Side chains at an antibody interface with a sulfur carrier protein

The target was the molybdopterin synthase sulfur carrier subunit from Pseudomonadota: MTSKVKILYFASLREAVGCAGEELDLPAGVGTVGALRSHLAARGEGWQALAAGRNVRAALNQKMAGADASLDAGDEVAFFPPVTGG

The starting binder was an antibody Fv: VH: QVQLQESGPGLVKPSETLSLTCTVSGFLDDDDPYHWVRQAPGKGLEWLGVILGFTYVFYNTPFTSRLTISVDTSKNQFSLKLSSVTAADTAVYYCARATDDGMDHWGQGTLVTVSS VL: EIVLTQSPDFQSVTPKEKVTITCRASQSVDDDLHWYQQKPDQSPKLLIKHATTLQSGIPSRFSGSGSGTDFTLTINSLEAEDAATYYCQQGDWLPLTFGQGTKLEIK

Predicted starting complex, target first:
Amino acid sequence: MTSKVKILYFASLREAVGCAGEELDLPAGVGTVGALRSHLAARGEGWQALAAGRNVRAALNQKMAGADASLDAGDEVAFFPPVTGG
Amino acid sequence: QVQLQESGPGLVKPSETLSLTCTVSGFLDDDDPYHWVRQAPGKGLEWLGVILGFTYVFYNTPFTSRLTISVDTSKNQFSLKLSSVTAADTAVYYCARATDDGMDHWGQGTLVTVSS
Amino acid sequence: EIVLTQSPDFQSVTPKEKVTITCRASQSVDDDLHWYQQKPDQSPKLLIKHATTLQSGIPSRFSGSGSGTDFTLTINSLEAEDAATYYCQQGDWLPLTFGQGTKLEIK
Repeated sequence: MTSKVKILYFASLREAVGCAGEELDLPAGVGTVGALRSHLAARGEGWQALAAGRNVRAALNQKMAGADASLDAGDEVAFFPPVTGG
Repeated sequence: QVQLQESGPGLVKPSETLSLTCTVSGFLDDDDPYHWVRQAPGKGLEWLGVILGFTYVFYNTPFTSRLTISVDTSKNQFSLKLSSVTAADTAVYYCARATDDGMDHWGQGTLVTVSS
Repeated sequence: EIVLTQSPDFQSVTPKEKVTITCRASQSVDDDLHWYQQKPDQSPKLLIKHATTLQSGIPSRFSGSGSGTDFTLTINSLEAEDAATYYCQQGDWLPLTFGQGTKLEIK
């Protein structure tokens, strides 16, 4: 199953990955926000800011989302650090 | 450099809507979180909510039904509306900008009194 | 919700003395703990970010330490202008929360 999603990066994550966002065709087996995060972190380098254990928050279609949230074609996923600035 | 300033009525009647605007010098950056924080007289700081990316809004739990935060990028402003106010909403209201490193810029604060 | 409990609530201190203020979080906030100074009738001002990092423009007599649940703000050789209320704030989880505040007065 191939689904395209829009991904946004904010704050220090935007700086680390070097872009404000991207569109991605979801790989097979990447069907949740948590799986997407892990897939992105596996790119290495700046994407390691998304690695497991790092303090990263996600939103799915503008609502806070946990790792188990399911992804569908056309979804928007945002990743950001805790929003206090800290 | 960046300066924030709150504006709005200083007196609001019970049951009405408190409406405040924060004007940001320069431009609103979609990458920065913009917050509202308040402080009742003689009390501590209470976080109200934040807007990120001009569209991602998160509110403190007691306020989810009464609080709206919005942005007007053409005026470099973000705003707070708090409906159905009571005397318990009397406070100094601050707007603030944050990065990952805490709220590093604050407005001067504006006192809003809820009274008949 | 993460509760931050500061100690002491209030302290009267002689100039030049060392002051220590603690902040305890109800669960780990890693290093996402920030300290603010608020002088009477003024806005809060960021002093220490990420538990230990001094904000630009803040005098070096201020320092922060700790991680996880136990954090400390230290003022070495207190000055009269340091009379203020100090707040810790966690940025780890929504909703964001502040400690109840520590008021310092200078004797």

The site comprised a strand surface around Phe10, Arg57 and Phe80, helical Arg14 and Glu15, loop residues including Asn55, Gln62 and Met64, and the tail from Pro82 to Gly86. Target residues have no prefix, while H: and L: mark the binder's heavy and light chains, each numbered sequentially. All structures and outcomes described here are a model's predictions, unverified by measurement.

1. The first mutant tried H:leucine 52 to glycine and L:aspartate 32 to asparagine; predicted binding dropped sharply. H:Leu52 in CDR-H2 had rested against Phe10, Phe80 and Val83, and L:Asp32 in CDR-L1 had hydrogen-bonded to Asn55. The mutant could not be placed reliably, but glycine plausibly left that hydrophobic patch uncovered.

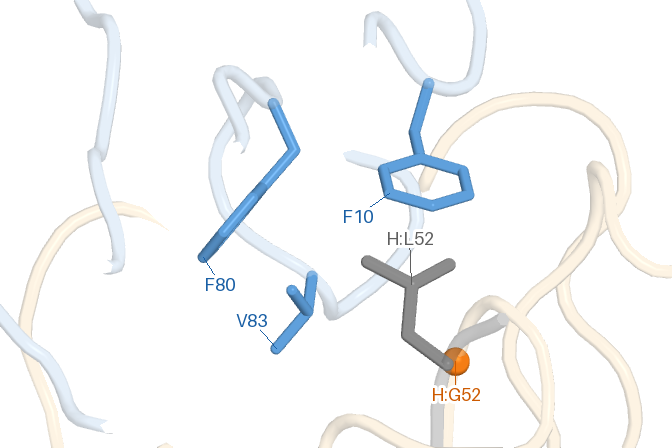
H:leucine 52 to glycine near Phe10, Phe80 and Val83, with the old side chain gray, the new residue orange and the target's residues blue. These views use one predicted model apiece and draw its polar contacts as dashes; only those that persist from model to model count as bonds in the text.

2. With H:leucine 52 to tyrosine and H:glycine 53 to phenylalanine, the mutant was expected to come out behind the working design. H:Gly53 had grazed Phe10, beside the leucine's patch. Two aromatic rings may have crowded this spot, though no dependable structure showed it.

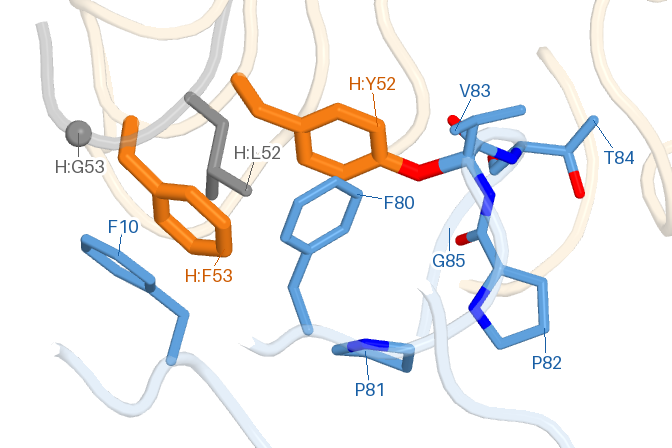
H:leucine 52 to tyrosine and H:glycine 53 to phenylalanine near Phe10, Phe80 and Val83.

3. After H:threonine 99 to tyrosine and H:glycine 102 to asparagine, the modelled grip was looser. Both CDR-H3 residues had bordered the tail, with H:Gly102 bonded backbone to backbone with Gly85. Added bulk perhaps obstructed the tail, but the new arrangement was uncertain.

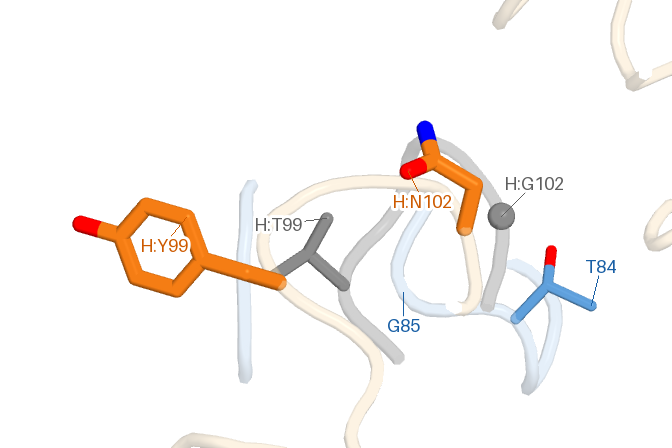
H:threonine 99 to tyrosine and H:glycine 102 to asparagine near Thr84 and Gly85.

4. As for H:valine 57 to alanine with L:aspartate 32 to glutamate, predicted binding improved greatly, and this became the working design. The longer glutamate kept the Asn55 hydrogen bond and also reached Pro82. H:Ala57 brushed Gln62, and neighboring H:Phe58 gained contact with Ala59 and Gln62, although hydrogen bonds to Ala11 and Glu76 were lost elsewhere. Closer packing around either edit could explain the gain.

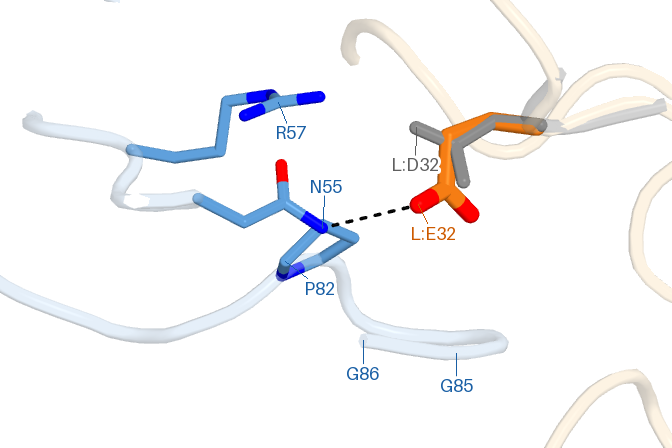
L:aspartate 32 to glutamate near Asn55, Arg57 and Pro82.

5. H:tyrosine 56 to arginine with L:glutamate 32 to arginine: a much worse binder, by prediction. H:Tyr56 had covered Leu8, Phe10, Gln62 and Ala78. No trustworthy complex emerged, but one arginine presumably suited that largely nonpolar surface poorly, while the other may have been repelled by Arg57.

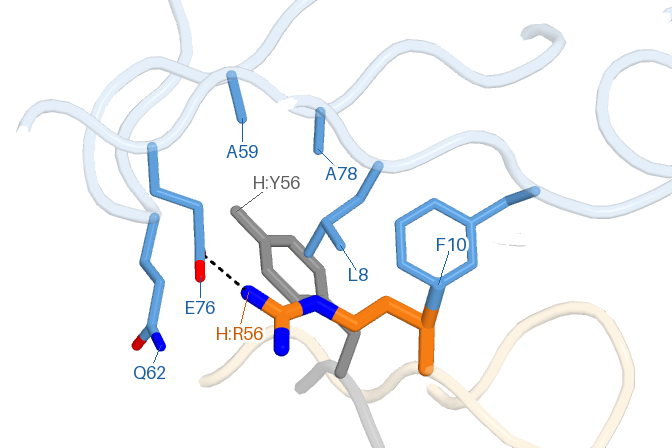
H:tyrosine 56 to arginine near Leu8, Phe10, Gln62 and Ala78.

6. This mutant tried H:glycine 53 to serine and L:histidine 50 to asparagine; binding dropped, per the model. Serine met Phe10 and hydrogen-bonded to Arg14, but L:Asn50 in CDR-L2 gave up histidine's contact with Gly85, and L:Trp93 left Arg57. The losses apparently outweighed the gains.

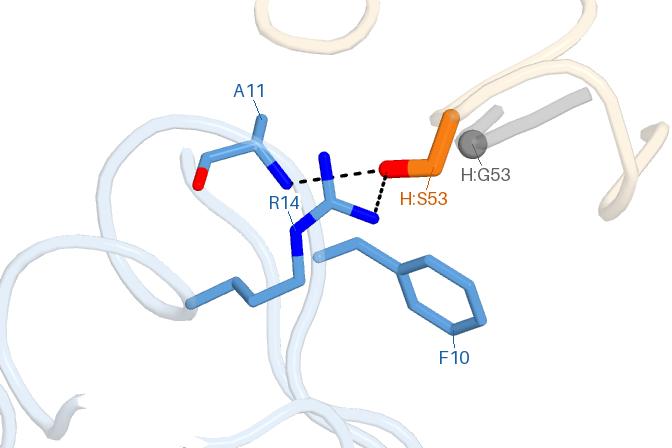
H:glycine 53 to serine near Phe10, Ala11 and Arg14.

7. With H:aspartate 30 to glutamine and L:glycine 91 to tyrosine, the mutant was expected to trail the working design. Neutral glutamine removed a CDR-H1 salt bridge to Arg14. The CDR-L3 tyrosine lay against Pro82 and Thr84, while L:Glu32 traded Pro82 for a salt bridge to Arg57, which L:Trp93 released. Either the lost charge or this reshuffling could have been responsible.

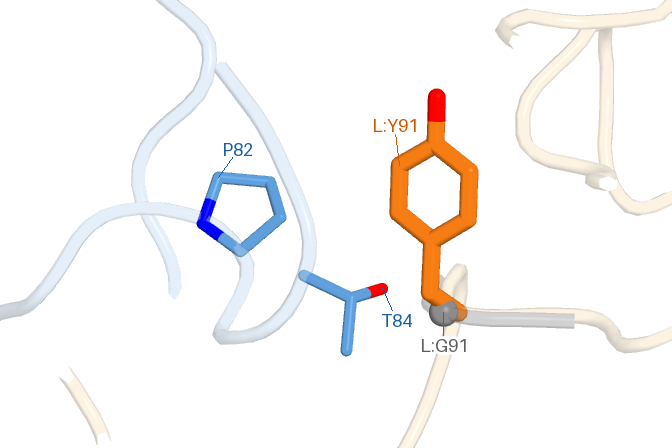
L:glycine 91 to tyrosine near Pro82 and Thr84.

8. After H:aspartate 30 to serine and H:aspartate 100 to glutamate, the computed grip was weaker. H:Asp100 had only skimmed the tail, whereas glutamate hydrogen-bonded to Ser12 and touched Pro81. Serine, however, lost the Arg14 salt bridge, again suggesting that this charge pair mattered.

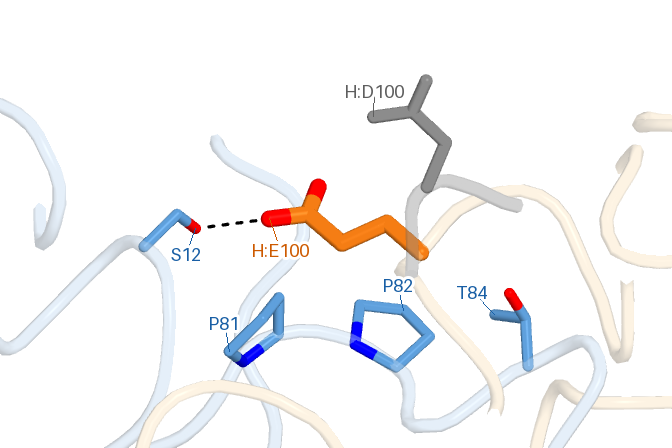
H:aspartate 100 to glutamate near Ser12 and Pro81.

9. In the case of H:phenylalanine 58 to leucine and H:aspartate 100 to glutamate, predicted binding improved, and both edits were kept. Leucine let go of Ala59 but still met Gln62 and Phe80, so a smaller hydrophobe seemed sufficient. H:Glu100 this time formed a backbone hydrogen bond with Gly86. Having accompanied both a loss and a gain, it could not take the credit alone.

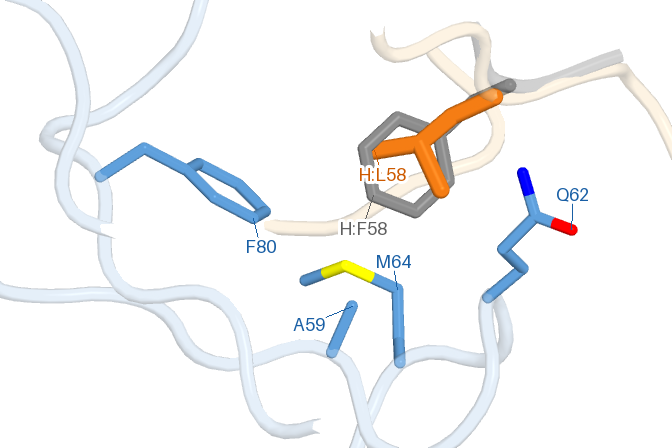
H:phenylalanine 58 to leucine near Ala59, Gln62 and Phe80.

10. H:proline 33 to aspartate with L:glutamate 32 to tyrosine: a worse binder, in the model. Tyrosine preserved the Asn55 and Pro82 contacts and added Gly85. H:Asp33 touched Val83 as proline had, but H:His35 and H:Leu52 lost their hold on it. A charge beside this nonpolar valine may have unsettled the pocket.

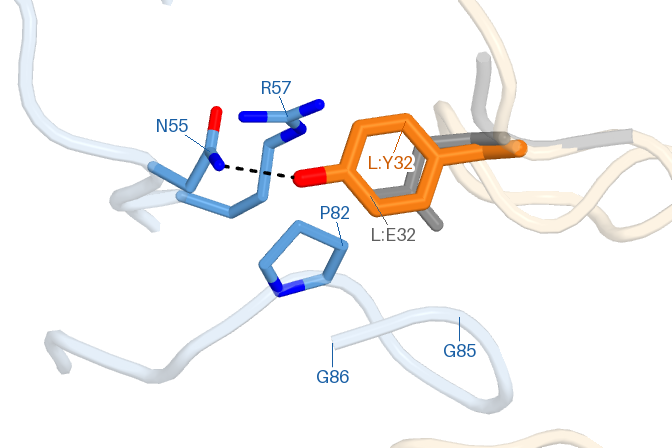
L:glutamate 32 to tyrosine near Asn55, Pro82 and Gly85.

11. This mutant tried H:glycine 102 to aspartate and L:aspartate 92 to leucine; predicted binding held about steady, and neither edit was kept. H:Asp102 exchanged glycine's backbone bond with Thr84 for a hydrogen bond to the Gly86 backbone. L:Leu92 lost the salt bridge to Arg57 but retained its backbone bond there. New tail bonds from H:Thr99 and H:Met103 perhaps offset that loss and the broken bonds between L:His34 and Thr84.

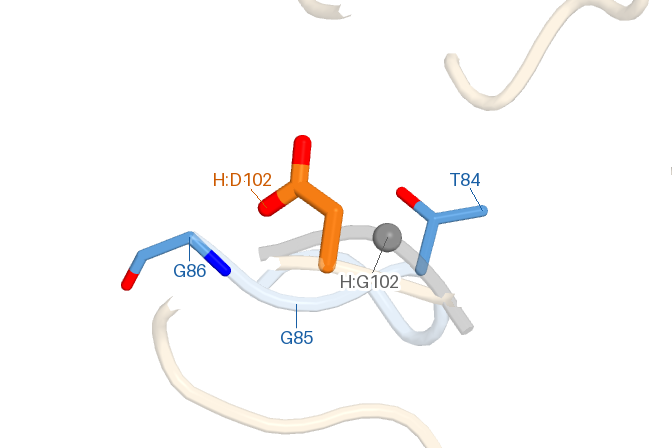
H:glycine 102 to aspartate near Thr84, Gly85 and Gly86.

12. With H:aspartate 30 to proline and H:tyrosine 56 to leucine, the mutant was expected to fall behind the working design. Proline could not pair with Arg14. Leucine kept Phe10 and Gln62 and reached Phe80, but missed Leu8, Ala59 and Ala78, which the broad ring had covered. Both losses plausibly contributed.

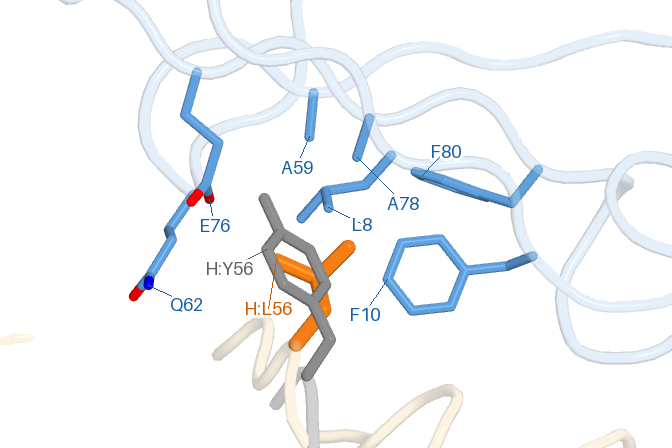
H:tyrosine 56 to leucine near Leu8, Phe10, Gln62 and Phe80.

13. After L:aspartate 92 to serine and L:tryptophan 93 to valine, the modelled grip was far looser. Tryptophan had spanned Arg57, Met64 and Ala65, where valine made no lasting contact. Serine kept only the backbone bond to Arg57. Since mutant 11 had tolerated losing the same salt bridge, the missing ring was the likelier cause.

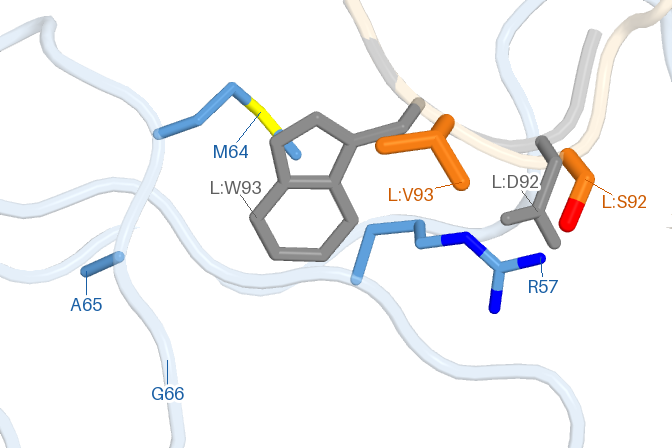
L:aspartate 92 to serine and L:tryptophan 93 to valine near Arg57, Met64 and Ala65.

14. As for L:glutamate 32 to tyrosine with L:leucine 94 to valine, predicted binding suffered badly. Local contacts explained little: tyrosine still engaged Asn55 and Pro82, and valine still touched Met64. Farther away, H:Asp31 lost its Arg14 salt bridge and H:His35 released Val83. That release had also occurred in mutant 10, hinting that the shared tyrosine displaced the tail.

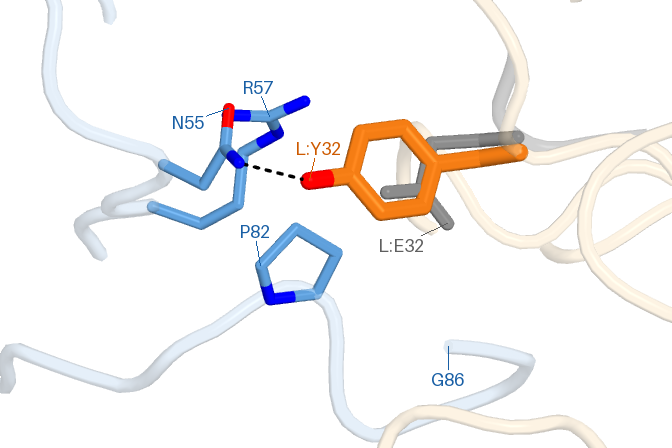
L:glutamate 32 to tyrosine near Asn55, Pro82 and Gly86.

15. H:tyrosine 56 to asparagine with H:leucine 58 to alanine: a far poorer binder, as computed. Together the old side chains had covered the strand surface from Leu8 across to Phe80. The smaller replacements probably left it exposed, although the model settled on no clear placement.

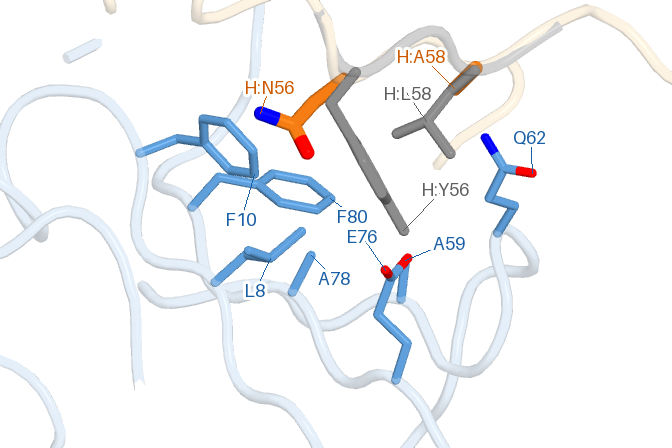
H:tyrosine 56 to asparagine and H:leucine 58 to alanine near Phe10, Gln62 and Phe80.

16. This mutant tried H:aspartate 31 to serine and H:aspartate 101 to glutamate; predicted binding rose, and both edits entered the working design. H:Asp31 had paired with Arg14 but also sat close to negatively charged Glu15. Serine held Arg14 by a hydrogen bond, plausibly relieving the repulsion. H:Glu101, like the aspartate, only grazed the tail, yet H:Thr99 and H:Met103 gained backbone bonds there as H:Gly102 and L:His34 lost bonds to the Thr84 backbone. Either edit may therefore have helped.

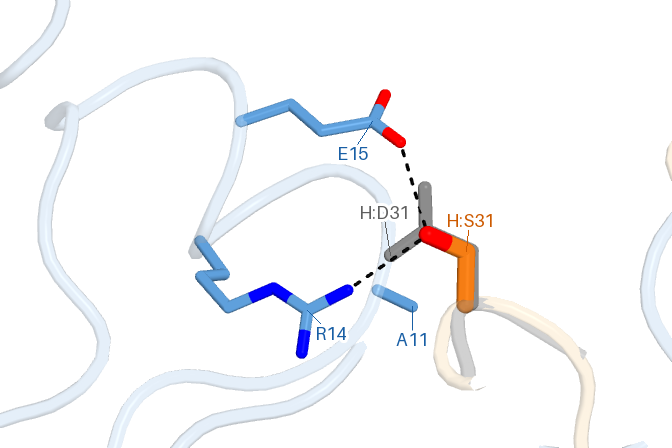
H:aspartate 31 to serine near Ala11, Arg14 and Glu15.

17. With H:glycine 102 to glutamate and L:leucine 94 to aspartate, the mutant was expected to land far behind the working design. Glutamate, like glycine, scarcely met the tail, while aspartate put a charge against nonpolar Met64, probably a poor match. Bonds from H:Thr99 to Gly86 and H:Ala57 to Gln62 also disappeared, as did the contact between L:Glu32 and Pro82.

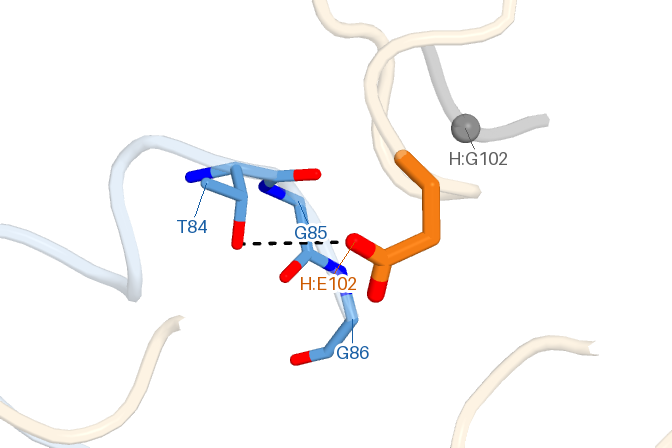
H:glycine 102 to glutamate near Thr84, Gly85 and Gly86.

Mutant 16, which included the edits of mutants 4 and 9, was the best overall and was predicted to bind far better than the start: VH: QVQLQESGPGLVKPSETLSLTCTVSGFLDDSDPYHWVRQAPGKGLEWLGVILGFTYALYNTPFTSRLTISVDTSKNQFSLKLSSVTAADTAVYYCARATEEGMDHWGQGTLVTVSS VL: EIVLTQSPDFQSVTPKEKVTITCRASQSVDDELHWYQQKPDQSPKLLIKHATTLQSGIPSRFSGSGSGTDFTLTINSLEAEDAATYYCQQGDWLPLTFGQGTKLEIK

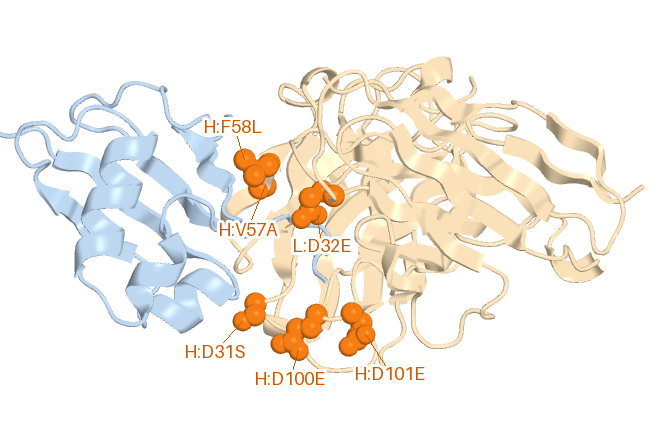
The whole final complex, with the target pale blue, the binder pale orange and side chains that differ from the start as orange spheres.

The predictions favored hydrophobic cover of the strand surface: leucine at H:52, a broad tyrosine ring at H:56 and leucine at H:58, with a small alanine at H:57. Around Met64 they favored the large ring of L:Trp93 and nonpolar L:Leu94. Among polar contacts, they preferred an acid at H:30 for Arg14, neutral serine at H:31 near Glu15, and glutamate at L:32 to reach Asn55 and Pro82. The tail was best held by H:Pro33, H:His35, L:His34, L:His50 and the CDR-H3 backbone, with glutamates carried at H:100 and H:101.

Because every edit had a partner, these preferences remained inferences. Taken together, the predictions argued against shrinking the main hydrophobic anchors, removing the acid at H:30, adding charges against Val83 or Met64, and crowding the tail with new aromatic rings.